The binder covers a patch of strands, loops and short helices on an SMI1/KNR4 family protein from an unclassified Gilliamella, where aromatic and aliphatic side chains lie among charged ones. All structures and binding outcomes here are computed, not measured.

Target sequence: MLNKNKFFKCEKQLTNDNLTECENKLGIKIPSSLKQLYLTCNGGNIYQNVCIIDRFPYKFKISKFLAIKYNQAFKNDPDFLLEGIVLEHWNENKLPKTLLPFALDYGDGFLCINIDTGAIYQYIRFAWDTTLSKEQNFEKIVFIYLIHWENSWIV

Starting binder, 69 residues: SVEDDVQEVLKEAKKFKNFKEAEDYIIPMFSMIQSDLHDEPDFEGYKKYLKENLPKVEAEVEKYIKENN

Co-folded model of the target and the binder:
Amino acid sequence: MLNKNKFFKCEKQLTNDNLTECENKLGIKIPSSLKQLYLTCNGGNIYQNVCIIDRFPYKFKISKFLAIKYNQAFKNDPDFLLEGIVLEHWNENKLPKTLLPFALDYGDGFLCINIDTGAIYQYIRFAWDTTLSKEQNFEKIVFIYLIHWENSWIV
Amino acid sequence: SVEDDVQEVLKEAKKFKNFKEAEDYIIPMFSMIQSDLHDEPDFEGYKKYLKENLPKVEAEVEKYIKENN
Repeated sequence: MLNKNKFFKCEKQLTNDNLTECENKLGIKIPSSLKQLYLTCNGGNIYQNVCIIDRFPYKFKISKFLAIKYNQAFKNDPDFLLEGIVLEHWNENKLPKTLLPFALDYGDGFLCINIDTGAIYQYIRFAWDTTLSKEQNFEKIVFIYLIHWENSWIV
Repeated sequence: SVEDDVQEVLKEAKKFKNFKEAEDYIIPMFSMIQSDLHDEPDFEGYKKYLKENLPKVEAEVEKYIKENN
């Protein structure tokens, strides 16, 4: 379990009503594991930010978790909030609507959760090719990574 | 160097029998190289280099695999 001692620069703490409001704006249910994270810490940076992928010596570094509702530095501008960033990418067809981004990595990608299965994916968006269809791009640049929530990034 | 890292990715990617498998190696490796450089003073230059070289590496590997498999 992630706890607030693992995070810094978190935004104002969320209530369950705040999360329901976010779900209504997005038109989805947020997986319970992600809700628990956001009720503990609303976005922010993580001290142990390296994720190691078991399948080969691939790793990536988390830049920050996207905050919901509140971002003090930007006066809650949706462009810097999870829900605004998510809606922009869904409405522009730059991300499958089954994937909910919740963190940025330093490789210019998103860490996403599948809203139906709870599986964790990495979306490597810098590799988007404007000469390909959206379906071809999704097949090319969305990677499933079986990241054990408790083992991969808490340690 | 970033150039050496990209050449190593190119070398390793040529070992795959089909391009889809090679591409599934190339793209995450480019992401990792970029991520490892995020705190370098010339990070923006490295990002540009990687973005420009990704399609070149993909094209060279695709051609190699097609010609050798």

The binder meets this surface mainly through its second helix. Each candidate carries substitutions in the binder and is compared with the parent, the best design so far.

Do p.Asp24Glu and p.Asp36Lys weaken or strengthen binding?

Result: They weaken it, in the prediction, and the complex becomes uncertain. In the parent, Asp24 lies against target Phe143 and Asp36 forms a salt bridge with target Lys61. Reversing that charge could turn attraction into repulsion, though neither substitution is tested alone.

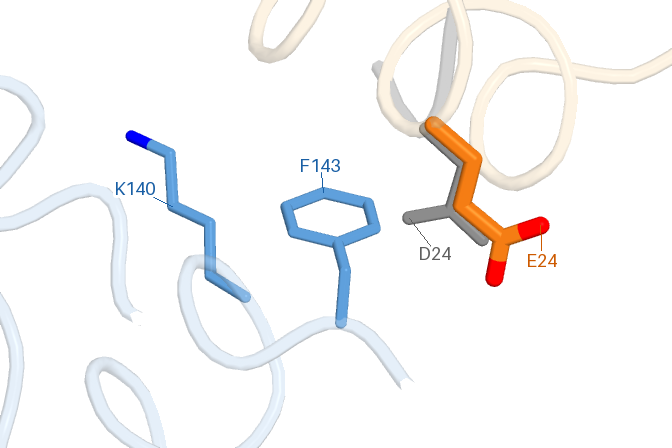
Close-up of p.Asp24Glu with target Lys140 and Phe143, showing the old side chain in gray, the new in orange and target residues in blue. Each close-up shows one of several predicted models, with close polar atoms joined by dashes; the description keeps to bonds found in a majority of the models.

Is binding impaired by p.Phe19Tyr, p.Pro28His and p.Ser31Ala?

Result: No, predicted binding is about the same, and the parent stays. Position 19 makes no lasting contact either way. His28 keeps proline's contacts with target Tyr58 and Ile124 but loses Phe143. Ala31 keeps target Ile124 and adds Phe126, while binder Met29 settles against target Tyr58. Gains and losses may cancel.

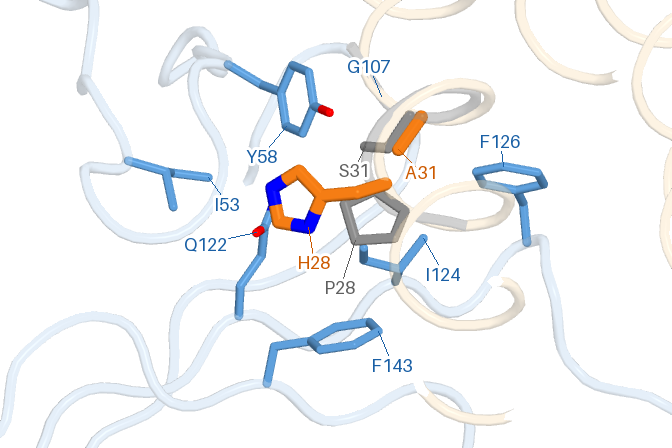
p.Pro28His and p.Ser31Ala with target Tyr58, Ile124, Phe126 and Phe143.

Does a candidate with p.Asp24Tyr, p.Gln34Thr and p.Ser35Tyr bind less or more avidly than the parent?

Result: Far less avidly, by prediction, with no reliable placement. The parent's Gln34 touches target Gly107, and Ser35 hydrogen-bonds to the backbone of target Lys61 beside Tyr106. A rigid ring may fit poorly there, but the other substitutions could contribute.

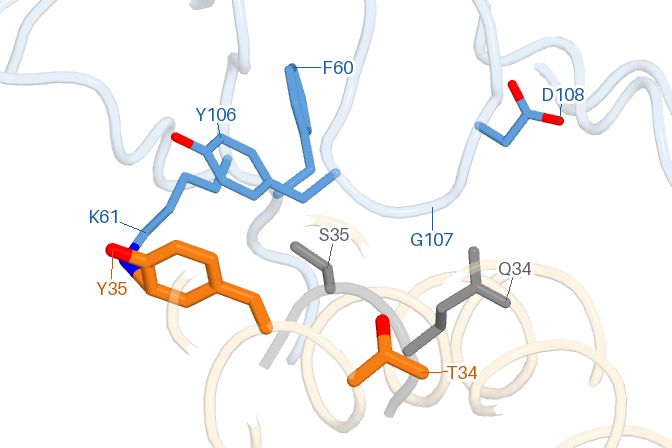
p.Ser35Tyr and p.Gln34Thr with target Lys61, Tyr106 and Gly107.

What is your verdict on p.Met32Phe, p.Gln34Leu and p.Ser35Asp: help, hindrance or neither?

Result: A large predicted hindrance, leaving the binding arrangement unresolved. Flexible Met32, which rests on target Tyr58 and Lys59, becomes a stiff ring. Asp35 may be repelled by target Asp105. The individual effects cannot be separated.

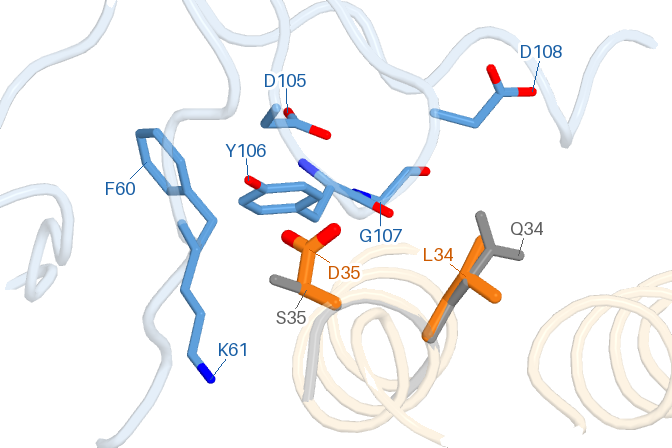
p.Gln34Leu and p.Ser35Asp laid onto the parent's pose, with target Lys61, Asp105 and Gly107.

If we introduce p.Ser31Tyr and p.Met32Glu, does binding go down?

Result: Yes, predicted binding drops sharply, and no dependable complex emerges. Ser31 sits against target Ile124, where alanine is tolerated but tyrosine may be too large. Glu32 also puts a charge where methionine touches target Tyr58.

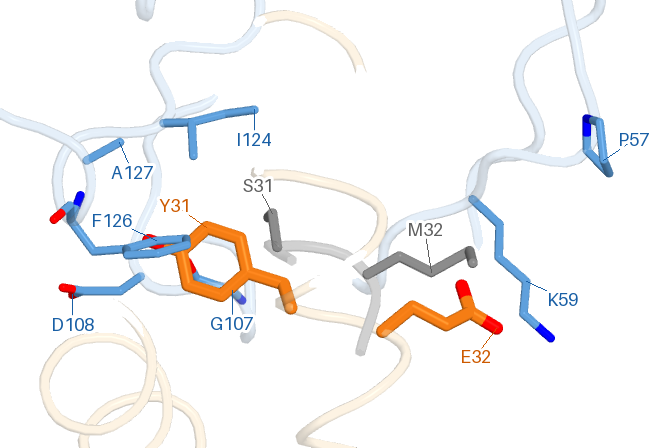
p.Ser31Tyr and p.Met32Glu laid onto the parent's pose, with target Lys59 and Ile124.

Do p.Pro28Trp and p.Ser31Tyr weaken or strengthen binding?

Result: They greatly weaken modelled binding, and the binder's position is again unclear. Both replace small residues touching target Ile124 with large rings. Two poor candidates now share Tyr31, suggesting crowding without proving it.

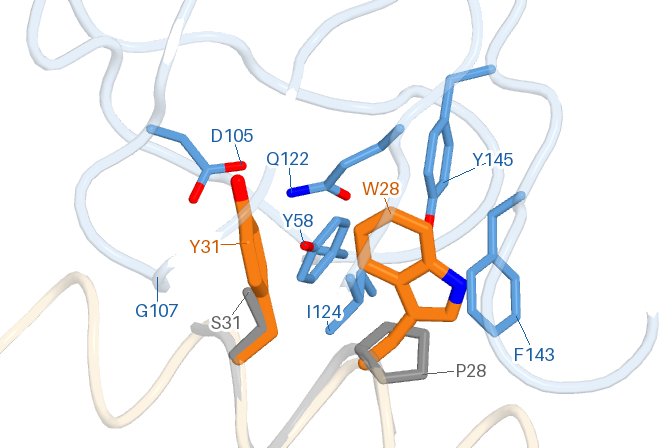
p.Ser31Tyr and p.Pro28Trp laid onto the parent's pose, with target Tyr58, Ile124 and Phe143.

Is binding impaired by p.Ile27Tyr, p.Met29Ile and p.His38Met?

Result: Yes, severely in the prediction, with no trustworthy docking. The parent's Met29 only grazes target Tyr58, and His38, in a loop, touches target Lys61 and Tyr106. Ile27 nestles among target Ile124, Ala127, Lys140 and Phe143, so overfilling that space is one plausible cause.

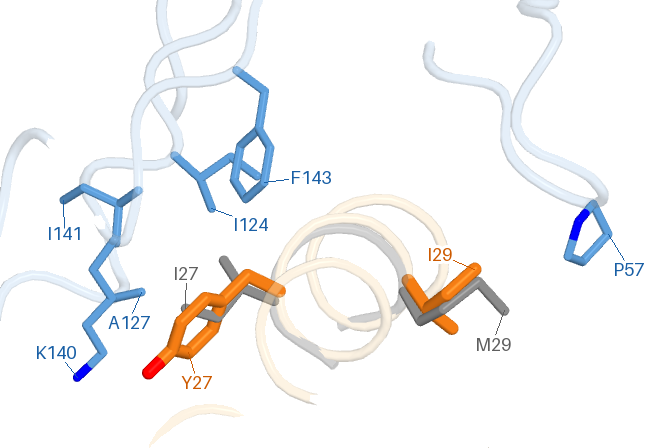
p.Ile27Tyr and p.Met29Ile with target Ile124, Ala127, Lys140 and Phe143.

Does a candidate with p.Ser35Thr and p.His38Met bind less or more avidly?

Result: Less avidly, as modelled. Thr35 hydrogen-bonds to the backbone of target Gly107 instead of Lys61. Met38 keeps target Tyr106 but loses Lys61, and binder Leu54 leaves target Phe126. A looser hold on target Lys61 may be the cost.

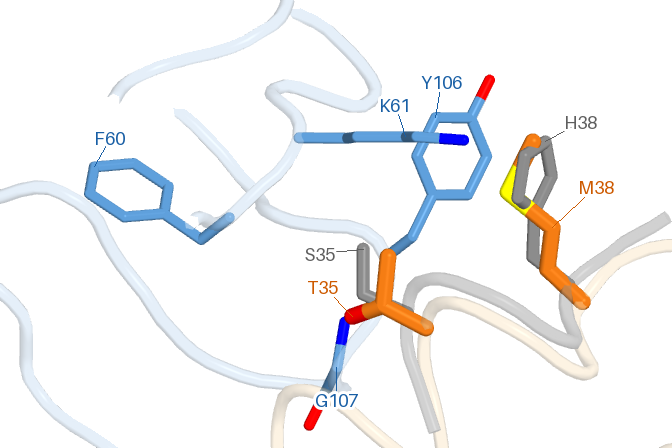
p.Ser35Thr and p.His38Met with target Lys61, Tyr106 and Gly107.

Are p.Glu23Arg and p.Met32Gln a help, a hindrance or neither?

Result: A predicted help, and this candidate becomes the parent. Arg23 touches target Lys140, as glutamate does. Gln32 preserves methionine's contacts and adds a hydrogen bond to the backbone of target Lys59, so its neutral amide may supply the gain. Elsewhere, binder Ser31 gains a hydrogen bond to target Gln122, while binder Lys20 loses one to the backbone of target Glu139.

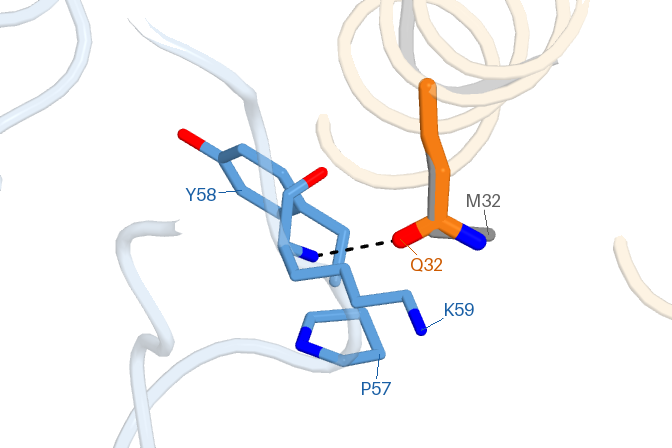
p.Met32Gln with target Pro57, Tyr58 and Lys59.

If we add p.Gln34Leu and p.Ser35Gln, does binding go down?

Result: No, predicted binding goes up, and both are carried forward. Leu34 gives up a hydrogen bond to the backbone of target Gly107 but reaches target Phe126, a natural partner for a nonpolar side chain. Gln35 retains the bond to target Lys61's backbone while lying along Phe60, Asp105 and Tyr106. In the binder's third helix, Lys47 gains a salt bridge with target Asp108. Leu34 also appears in an earlier, poor candidate, so its context evidently matters.

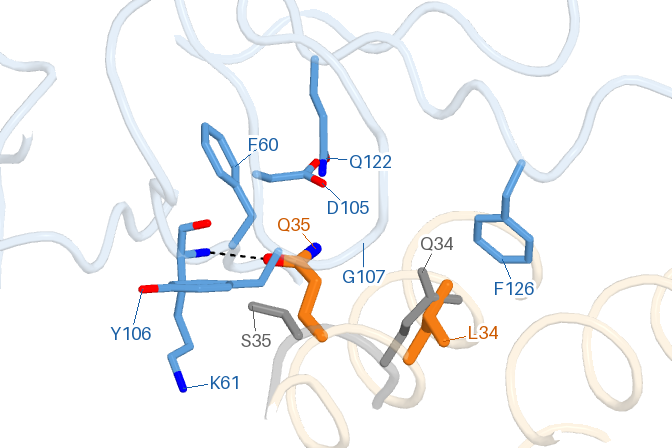
p.Ser35Gln and p.Gln34Leu with target Phe60, Lys61, Tyr106 and Phe126.

Do p.Asp24Ile and p.Leu34Arg weaken or strengthen binding?

Result: They weaken it greatly, by prediction. Ile24 loses aspartate's contact with target Phe143. Arg34 still touches target Phe126 and adds a hydrogen bond to Gly107's backbone, but binder Lys47 loses its salt bridge. New polar contacts, including binder Lys20 with target Glu139, apparently do not compensate.

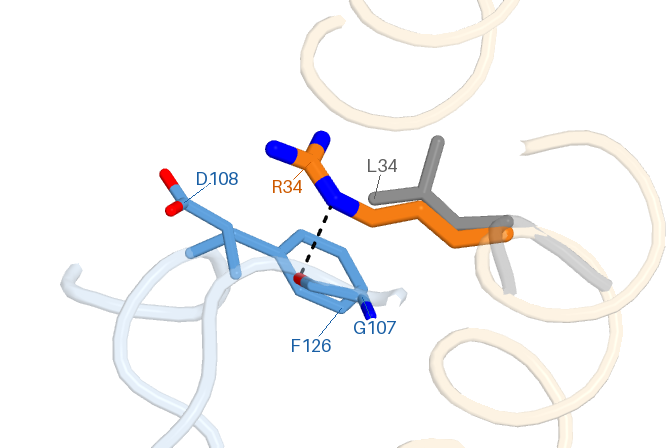
p.Leu34Arg with target Gly107, Asp108 and Phe126.

Is binding impaired by p.Leu34Ser, p.Lys47Asn and p.Glu58Arg?

Result: Yes, predicted binding is heavily impaired. The shorter Ser34 keeps target Phe126 but loses Gly107. Asn47 and Arg58 make no lasting contact, removing the salt bridges to target Asp108 and Lys140. Lost charge pairing is a likely contributor.

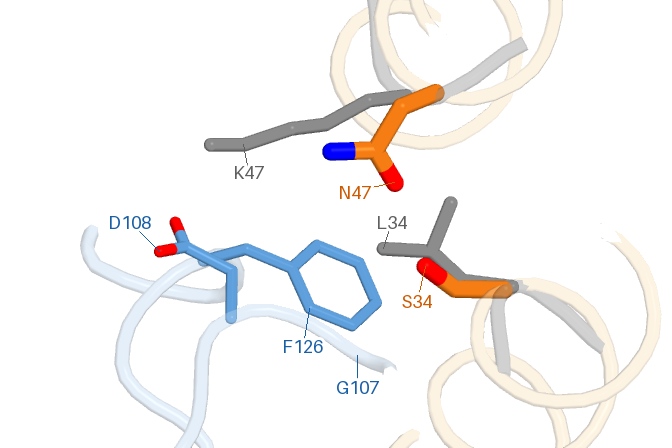
p.Leu34Ser and p.Lys47Asn with target Gly107, Asp108 and Phe126.

Does a candidate with p.Tyr46Leu, p.Pro55Glu and p.Glu58Ile bind less or more avidly?

Result: More avidly, as modelled, making it the new parent. Position 46 stays off the interface. Ile58 only brushes target Lys140, but Glu55 takes over the salt bridge, despite lying near the like-charged target Asp129. Binder Lys51 gains a hydrogen bond to the backbone of target Trp128, and binder Leu54 regains contact with target Phe126. Removing a proline may also steady the third helix.

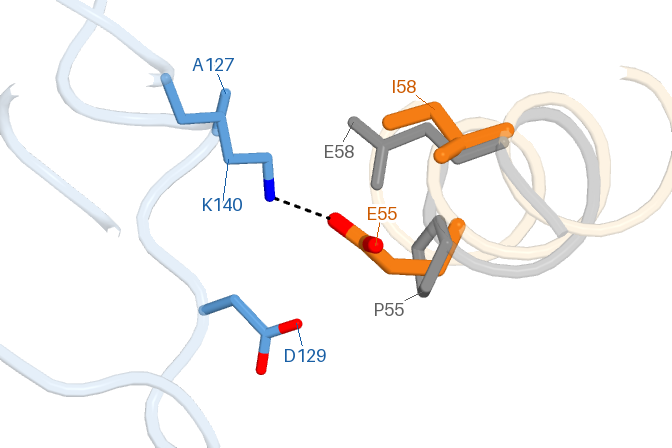
p.Pro55Glu and p.Glu58Ile with target Ala127, Asp129 and Lys140.

Are p.Phe43Tyr and p.Leu54Lys a help, a hindrance or neither?

Result: A major predicted hindrance. Tyr43 turns a glancing contact with target Tyr106 into a backbone hydrogen bond. However, Lys54 loses target Phe126 and brings positive charge near target Lys140, which probably suits it poorly. Binder Lys51 also loses its bond to target Trp128.

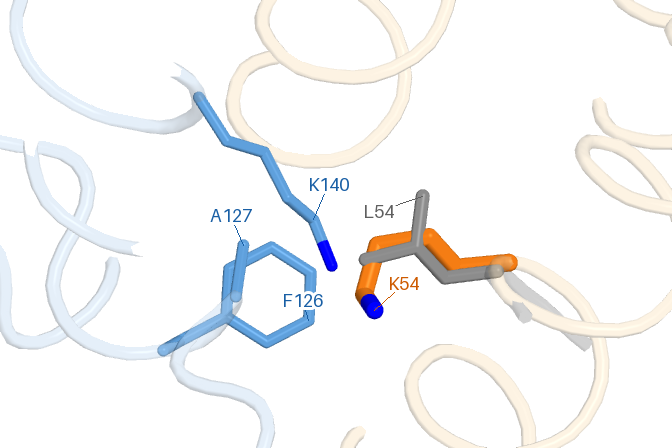
p.Leu54Lys with target Phe126, Ala127 and Lys140.

If we introduce p.Gln32Arg and p.Leu54Phe, does binding go down?

Result: Yes, computed binding falls steeply. Arg32 hydrogen-bonds to the backbone of target Pro57 instead of Lys59, and places a like charge beside that lysine. Phe54 keeps leucine's partners, target Phe126 and Ala127, but binder Glu55 loses its salt bridge and binder Pro28 leaves target Ile124. Repulsion and extra bulk could both matter.

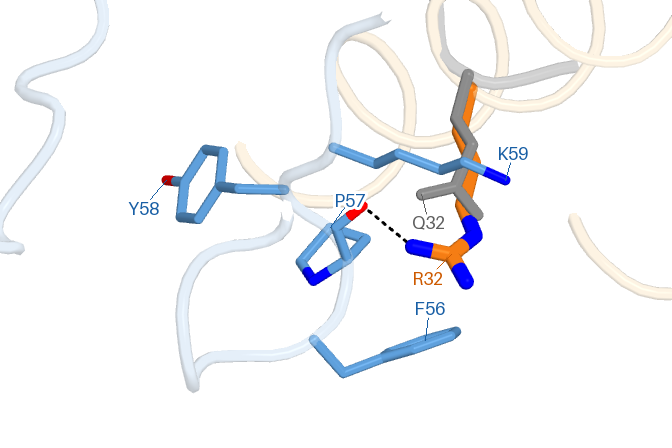
p.Gln32Arg with target Pro57, Tyr58 and Lys59.

Do p.Phe30Arg and p.Glu55Lys weaken or strengthen binding?

Result: They weaken predicted binding greatly. Arg30 gains a hydrogen bond to the backbone of target Gly107, and Lys55 bonds to the backbones of target Phe126 and Trp128. Yet the salt bridge to target Lys140 disappears, and binder Ser31, Gln32 and Leu34 each lose a contact. Added hydrogen bonds seem not to repay these losses.

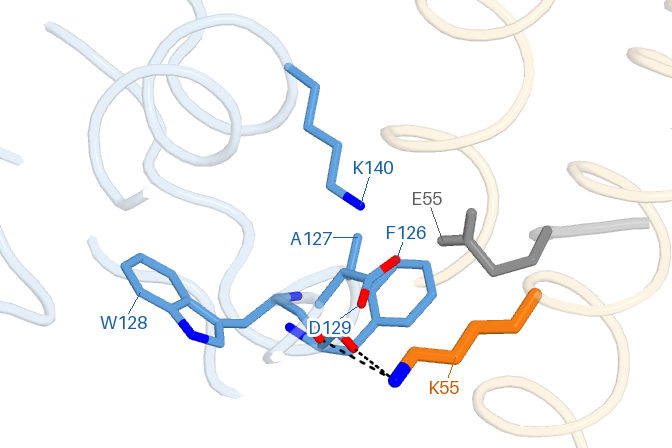
p.Glu55Lys with target Phe126, Trp128, Asp129 and Lys140.

The best design overall carries p.Glu23Arg, p.Met32Gln, p.Gln34Leu, p.Ser35Gln, p.Tyr46Leu, p.Pro55Glu and p.Glu58Ile. It is predicted to bind far better than the starting design, with a confidently modelled interface.

Final binder: SVEDDVQEVLKEAKKFKNFKEARDYIIPMFSQILQDLHDEPDFEGLKKYLKENLEKVIAEVEKYIKENN

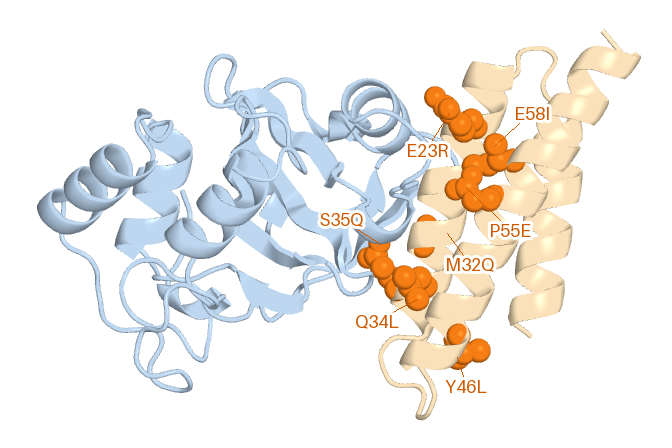
The whole final complex, with the target pale blue, the binder pale orange and side chains that differ from the start as orange spheres.

What does this target want? Since substitutions come in groups, each preference is an inference. The predictions favor compact binder residues, Ile27, Pro28 and Ser31, around target Ile124, with leucines at binder positions 34 and 54 against target Phe126. They favor neutral glutamines at binder positions 32 and 35, reaching the backbones of target Lys59 and Lys61. Around these, they favor opposite charges: binder Asp36 with target Lys61, binder Lys47 with target Asp108, and binder Glu55 with target Lys140.

In the binder, the predictions argue against tyrosine at 27, 31 or 35, charge at 32, lysine or phenylalanine at 54, and replacing Asp24 beside target Phe143. They also discourage giving up close packing or salt bridges merely to add hydrogen bonds.